How does a binder grip a surface where charged and greasy side chains lie side by side? The charges need partners to make up for the water they lose, while the nonpolar groups need a cover that fits. This is the problem posed by a largely helical site on a DUF1320 domain-containing protein from Pseudomonadota.

The target sequence is: MAYCTQQDLVERFGADELAAVAPAAEGEGLDAERIDRACEDAAGEIDGYLDGAGYAVPLANPPRVVTGFAADIARYRLHDDHASETVARRYEEAVRFLRSVAAGQVRLGAHMPGNATGSAEVVQAGRKVFGGGLR

The binder, a nanobody, starts as: QVQLVESGGGLVQPGGSLRLSCAASGFTFSDYFMNWYRQVPGQGLEWVTSIFTLGFLLYADSVKGRFTVSRDNPKSTVSLQMNSLKPEDTGVYYCMAEHPFRPTDKHWGQGTQVTVSS

Residues are numbered sequentially along each chain, not by an antibody scheme. All structures here are models, and every effect on binding is a computed estimate that no experiment has checked.

## A hydroxyl at position 33

The binder's Phe33, in CDR1, rests against the target's Glu93 and Arg96. With such polar neighbors, what does F33Y do?

It is predicted to weaken binding. The mutant cannot be placed on the target with confidence, so the reason is a guess: the added hydroxyl may lack room or a hydrogen-bond partner. The starting design remains the parent sequence, the one on which the next mutant is built.

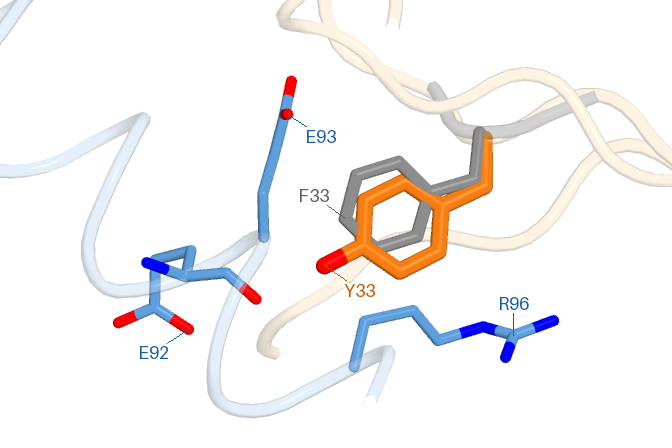
F33Y is overlaid on the parent's pose near target Glu92, Glu93 and Arg96, with the old side chain gray, the new one orange and target residues blue. These views use one predicted model apiece and draw its polar contacts as dashes; only those that persist from model to model count as bonds in the text.

## Valine at position 101

In CDR3, the binder's Phe101 lies against the target's Glu92. Can the smaller nonpolar side chain of F101V do the same job?

The replacement is predicted to weaken binding and is dropped. No reliable arrangement emerges, but the short, branched valine plausibly cannot reach the surface that the ring covers.

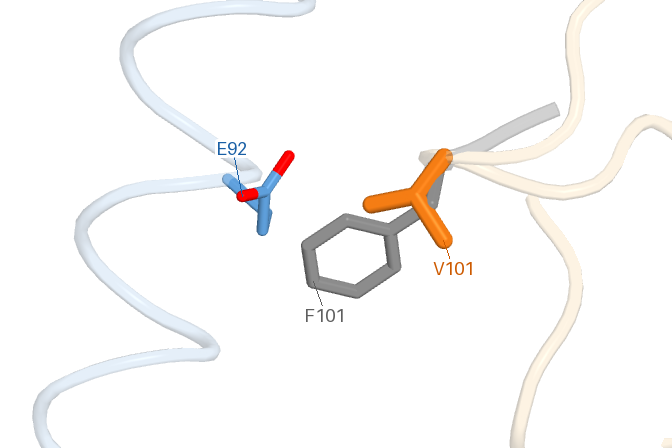
F101V is laid onto the parent's pose beside target Glu92.

## Tryptophan at position 31

Asp31, in the binder's CDR1, forms a salt bridge with target Arg89 but also sits near the like charge of target Glu85. What happens when D31W removes both attraction and repulsion?

Binding is predicted to weaken greatly, so Asp31 stays. The modeled complex is too uncertain to say whether the lost salt bridge or the bulky indole is responsible.

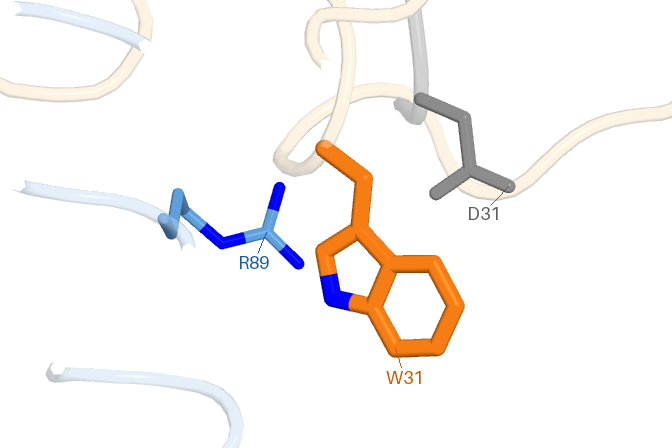
D31W is shown with target Arg89.

## Tyrosine at position 57

The binder's Leu57, in CDR2, makes a nonpolar contact with target Val123. How does the larger side chain of L57Y fare?

This mutant is predicted to weaken binding sharply and is set aside. Its position on the target is unresolved; perhaps a long, rigid ring is hard to accommodate here.

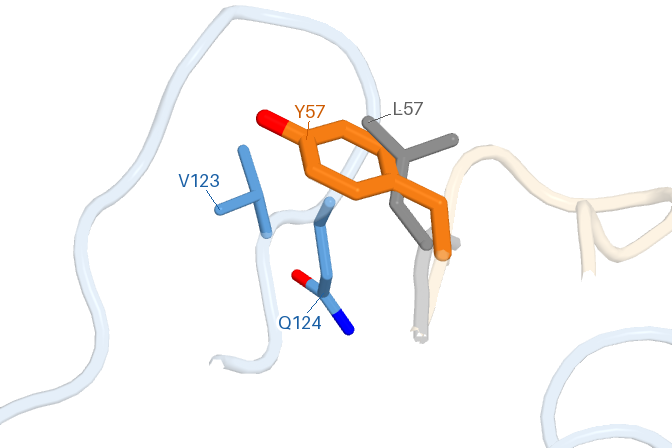
L57Y is superimposed on the parent's pose near target Val123 and Gln124.

## Tryptophan at position 56

Next door, the binder's Phe56 sits in a hydrophobic patch made by target Val65, Phe69, Phe97 and Val122. Does F56W, with more aromatic surface, suit that patch?

The larger ring is predicted to weaken binding by a wide margin, and Phe56 is retained. Without a trustworthy complex, we can only infer that the patch is selective about shape as well as greasiness.

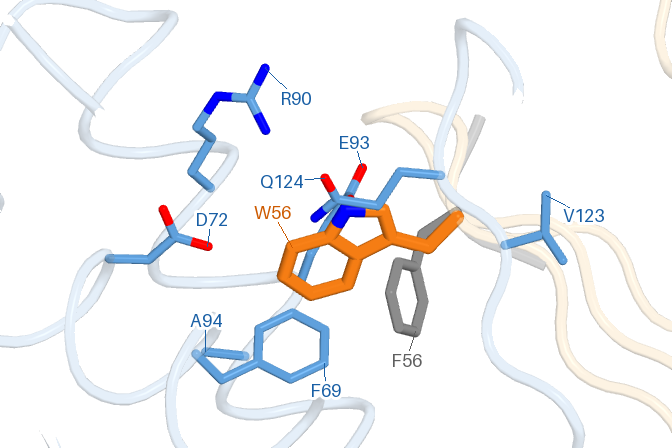
F56W is laid onto the parent's pose among target Phe69, Asp72, Arg90, Glu93, Ala94, Val123 and Gln124.

## Glutamine at position 53

Thr53, in the binder's CDR2, hydrogen-bonds to target Glu93. What comes of lengthening this polar side chain with T53Q?

The replacement is predicted to strengthen binding. Gln53 hydrogen-bonds to target Glu92 instead, while elsewhere the binder's Leu58 loses contact with target Ala120. Glutamine's reach probably lets its amide serve a carboxylate that threonine cannot, and Glu93 still has a partner in the backbone of binder Leu54. T53Q becomes part of the parent sequence.

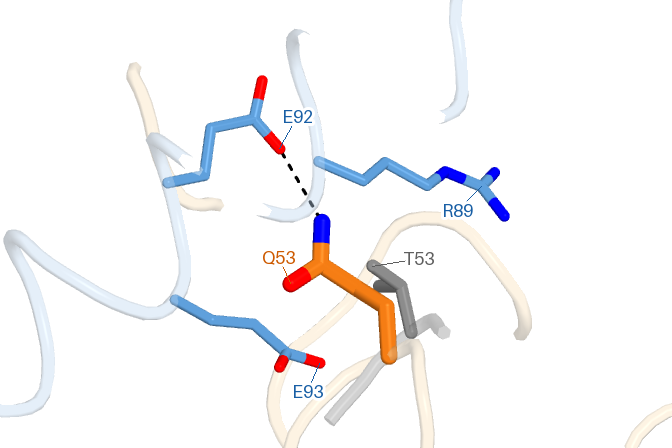
T53Q is shown with target Arg89, Glu92 and Glu93.

## Tyr33 alongside Gln53

In the new parent sequence, the binder's Phe33 contacts target Glu92 and Arg96. Does F33Y behave differently in this setting?

Here it is predicted to weaken binding severely, and it is again dropped. The model settles on no dependable geometry, but Gln53 evidently does nothing to make the hydroxyl welcome.

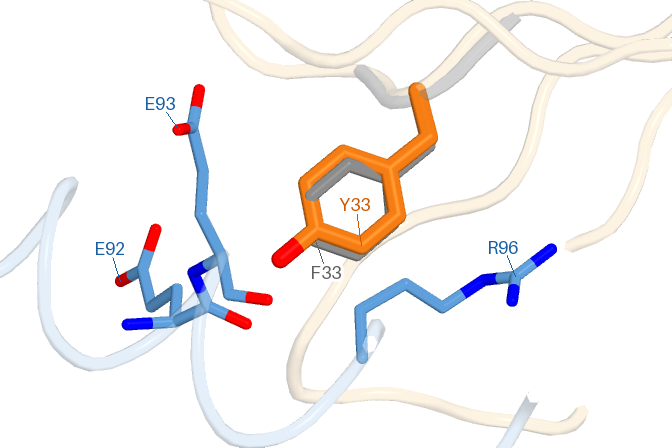
F33Y is overlaid on the parent's pose with target Glu92, Glu93 and Arg96.

## Tyrosine at position 100

Pro100, in the binder's CDR3, also touches target Glu92. What if P100Y offers that glutamate a broad ring and a hydrogen-bond donor?

A large weakening of binding is predicted, so proline stays. The mutant's contacts cannot be read reliably. Proline restricts the backbone, and losing it may loosen the loop, though tyrosine's bulk could equally be at fault.

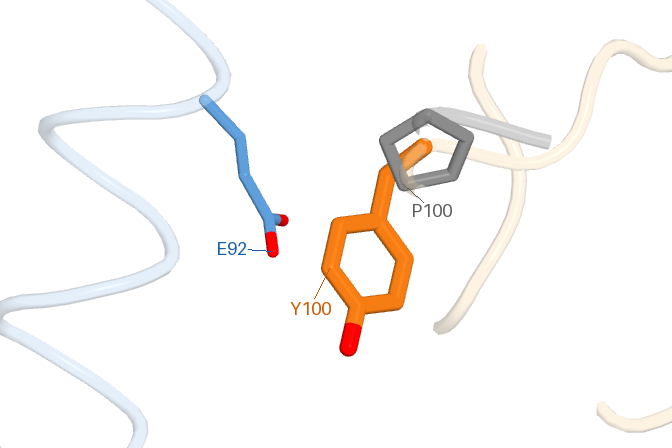
P100Y is placed on the parent's pose next to target Glu92.

## Lysine at position 55

The binder's Gly55, in CDR2, only grazes target Glu93, Val123, Gln124 and Ala125. With an acid nearby, what does the positive charge of G55K bring?

It is predicted to weaken binding markedly and is not kept. No convincing placement is found. Glycine permits backbone angles that other residues resist, so the replacement may distort the turn between binder Leu54 and Phe56.

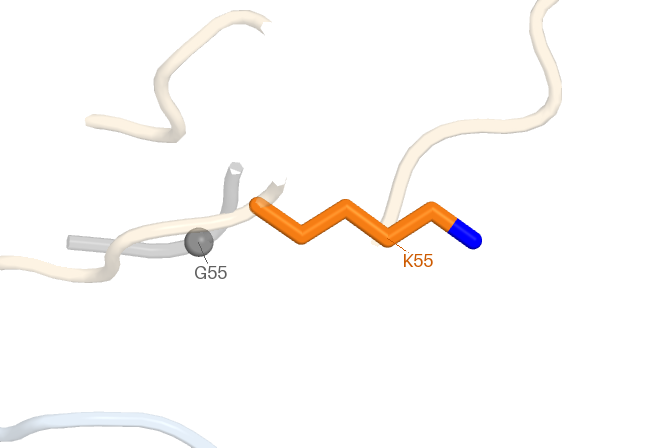
G55K is shown with no target residue close enough to be drawn.

## Leucine at position 56

The binder's Phe56 now nestles against target Val65, Phe69, Phe97 and Gln124. Would an aliphatic side chain serve, as in F56L?

Binding is predicted to weaken greatly, with no clear docking arrangement, and the parent sequence stands. Since both a larger and a smaller hydrophobe fare badly, phenylalanine's size and flat shape seem to match this patch.

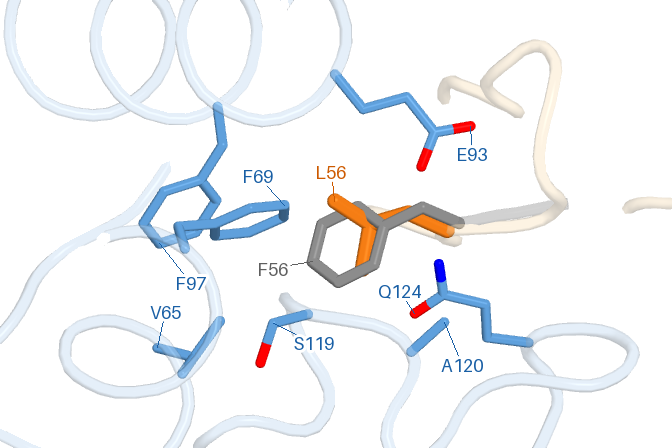
F56L is laid onto the parent's pose among target residues including Val65, Phe69, Phe97 and Gln124.

## Histidine at position 33

The ring of binder Phe33 lies against two opposite charges, target Glu92 and Arg96. How does F33H, a smaller ring able to hydrogen-bond, compare?

Histidine is predicted to weaken binding substantially and is discarded. The structure is too doubtful to interpret, but the position may depend on nonpolar contact with the carbon stems of those charged residues.

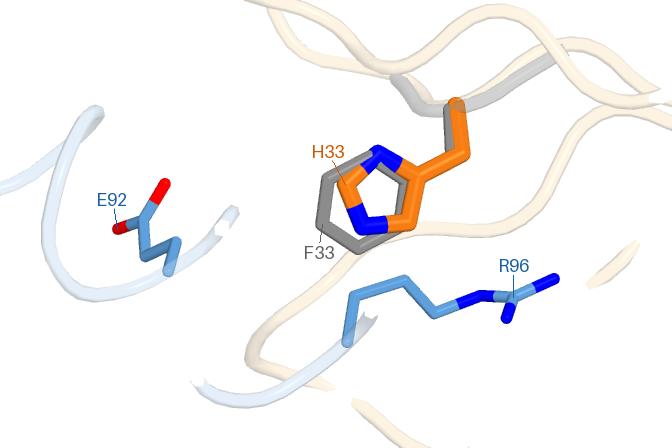
F33H is superimposed on the parent's pose by target Glu92 and Arg96.

## Phenylalanine at position 54

Leu54, in the binder's CDR2, leans on target Arg89, Arg90 and Glu93, and its backbone hydrogen-bonds to Glu93. What does the extra bulk of L54F do?

It is predicted to weaken binding, so leucine remains. Phe54 keeps the same partners and the backbone bond, but the nanobody shifts: its Asp31 gains packing against target Arg89, while its Phe56 loses target Gln124. The ring seems to fit only at the price of a poorer overall seating.

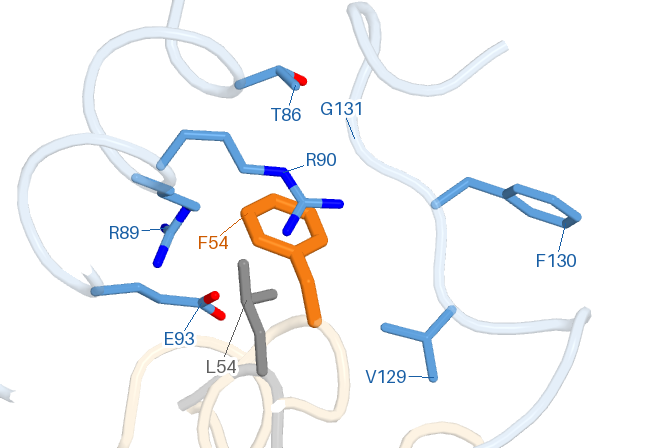
L54F is shown with target residues including Thr86, Arg89, Arg90 and Glu93.

## Asparagine at position 57

The binder's Leu57 still touches target Val123. What follows when L57N makes it polar?

Predicted binding is essentially unchanged, and the parent sequence keeps leucine. Asn57 merely brushes target Gln124, the binder moves, and its Ser50 loses a hydrogen bond to target Arg96. The Val123 contact thus appears dispensable, suggesting that tyrosine's trouble here comes from what it adds.

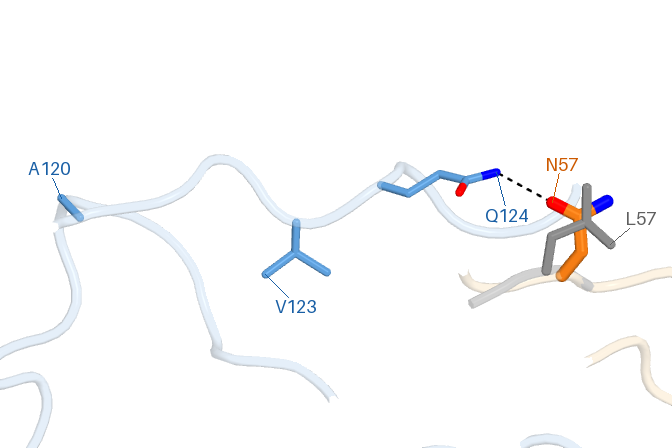
L57N is shown with target Ala120, Val123 and Gln124.

## Leucine at position 33

Consider again the binder's Phe33, against target Glu92 and Arg96. F33L keeps it nonpolar but removes the ring; is that enough?

Leucine is predicted to weaken binding heavily and is rejected. Although no credible complex results, the comparison implies that hydrophobicity alone is insufficient. A flat aromatic face may be needed against the arginine.

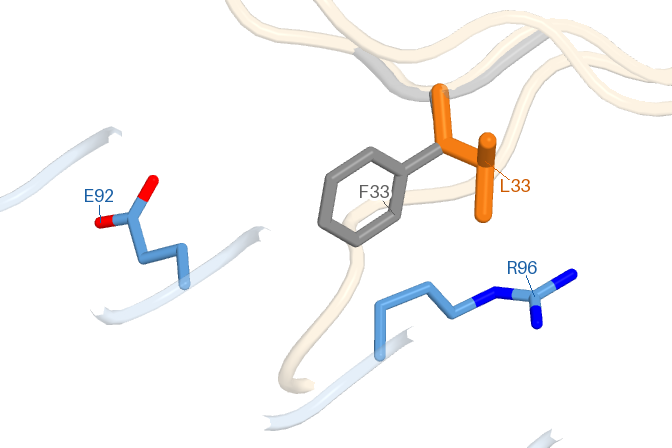
F33L is overlaid on the parent's pose with target Glu92 and Arg96.

## Aspartate at position 54

The binder's Leu54 touches two target arginines, Arg89 and Arg90, along with Glu93. How does the negative charge of L54D fare among them?

The prediction is a steep weakening of binding, and Leu54 is kept. The mutant's orientation is uncertain. Aspartate probably gives up nonpolar packing, is costly to strip of water, and may be repelled by Glu93.

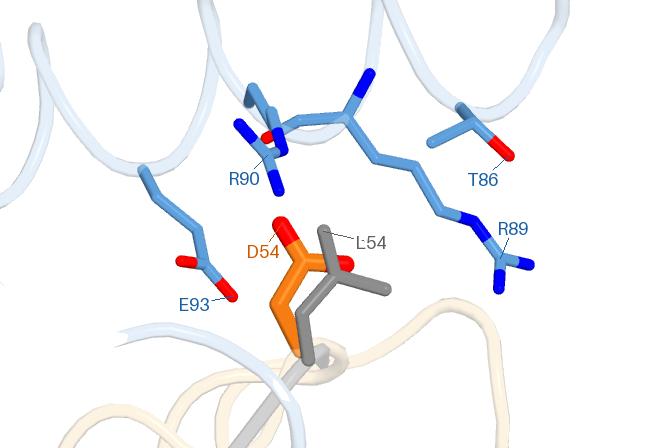
L54D is placed on the parent's pose near target Thr86, Arg89, Arg90 and Glu93.

## Leucine at position 52

Phe52, in the binder's CDR2, presses against target Glu93, Arg96 and Phe97. What happens when F52L trades its ring for a smaller branched side chain?

The replacement is predicted to strengthen binding greatly. Leu52 still meets Glu93 and Arg96, but neither it nor binder Leu58 now packs against target Phe97. Lost contacts do not explain a gain; possibly the smaller residue relieves crowding at the center of the interface. F52L joins T53Q in the parent sequence.

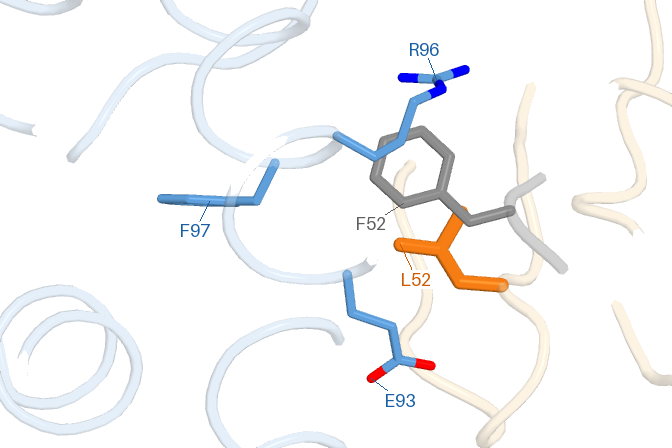
F52L is shown with target Glu93, Arg96 and Phe97.

## Tyr33 alongside Leu52

The binder's Phe33 still rests on target Glu92 and Arg96, but now shares that arginine with the smaller Leu52. Does this change the answer for F33Y?

Once more the hydroxyl is predicted to weaken binding, and by a great deal, leaving no well-defined complex. Phe33 stays. The same direction in three backgrounds suggests a constraint local to position 33.

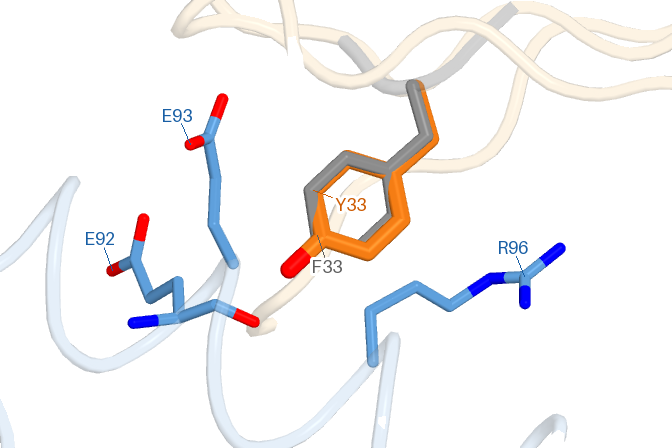
F33Y is laid onto the parent's pose beside target Glu92, Glu93 and Arg96.

## What this target asks of a binder

The best design carries T53Q and F52L. It is predicted to bind far more strongly than the starting nanobody, although its interface is modeled with only moderate confidence.

Its sequence is: QVQLVESGGGLVQPGGSLRLSCAASGFTFSDYFMNWYRQVPGQGLEWVTSILQLGFLLYADSVKGRFTVSRDNPKSTVSLQMNSLKPEDTGVYYCMAEHPFRPTDKHWGQGTQVTVSS

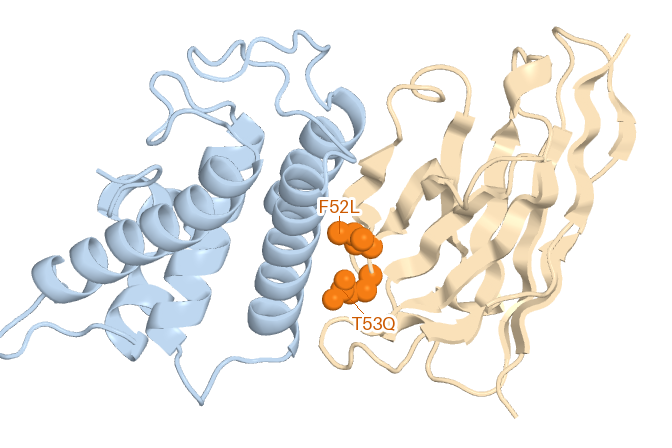
The final complex shows the target in pale blue and the binder in pale orange, with the side chains from F52L and T53Q as orange spheres.

The predictions favor closely fitted nonpolar side chains, even against charged parts of the target. The binder does best with phenylalanine at 56 for the target's Val65, Phe69 and Phe97, and another at 33 for its Glu92 and Arg96. At binder positions 52 and 54, which both meet target Glu93, leucine is favored over phenylalanine.

Around these, the favored design gives the target's charges partners. Target Glu92 takes a hydrogen bond from the long, neutral Gln53 and is covered by binder Pro100 and Phe101, while target Arg89 pairs with binder Asp31. The model also pairs binder Asn35, Ser50 and Glu98 with target Arg96, and binder Asp61 with target Arg107, though no mutant tests those positions.

The predictions argue against polar rings or leucine at 33, resizing 56, an acid at 54, valine at 101, and large side chains in place of Asp31, Gly55 or Pro100. Position 57 tolerates asparagine but not tyrosine. Above all, they favor fit over bulk: every replacement tried that brings in a larger aromatic side chain is predicted to weaken binding.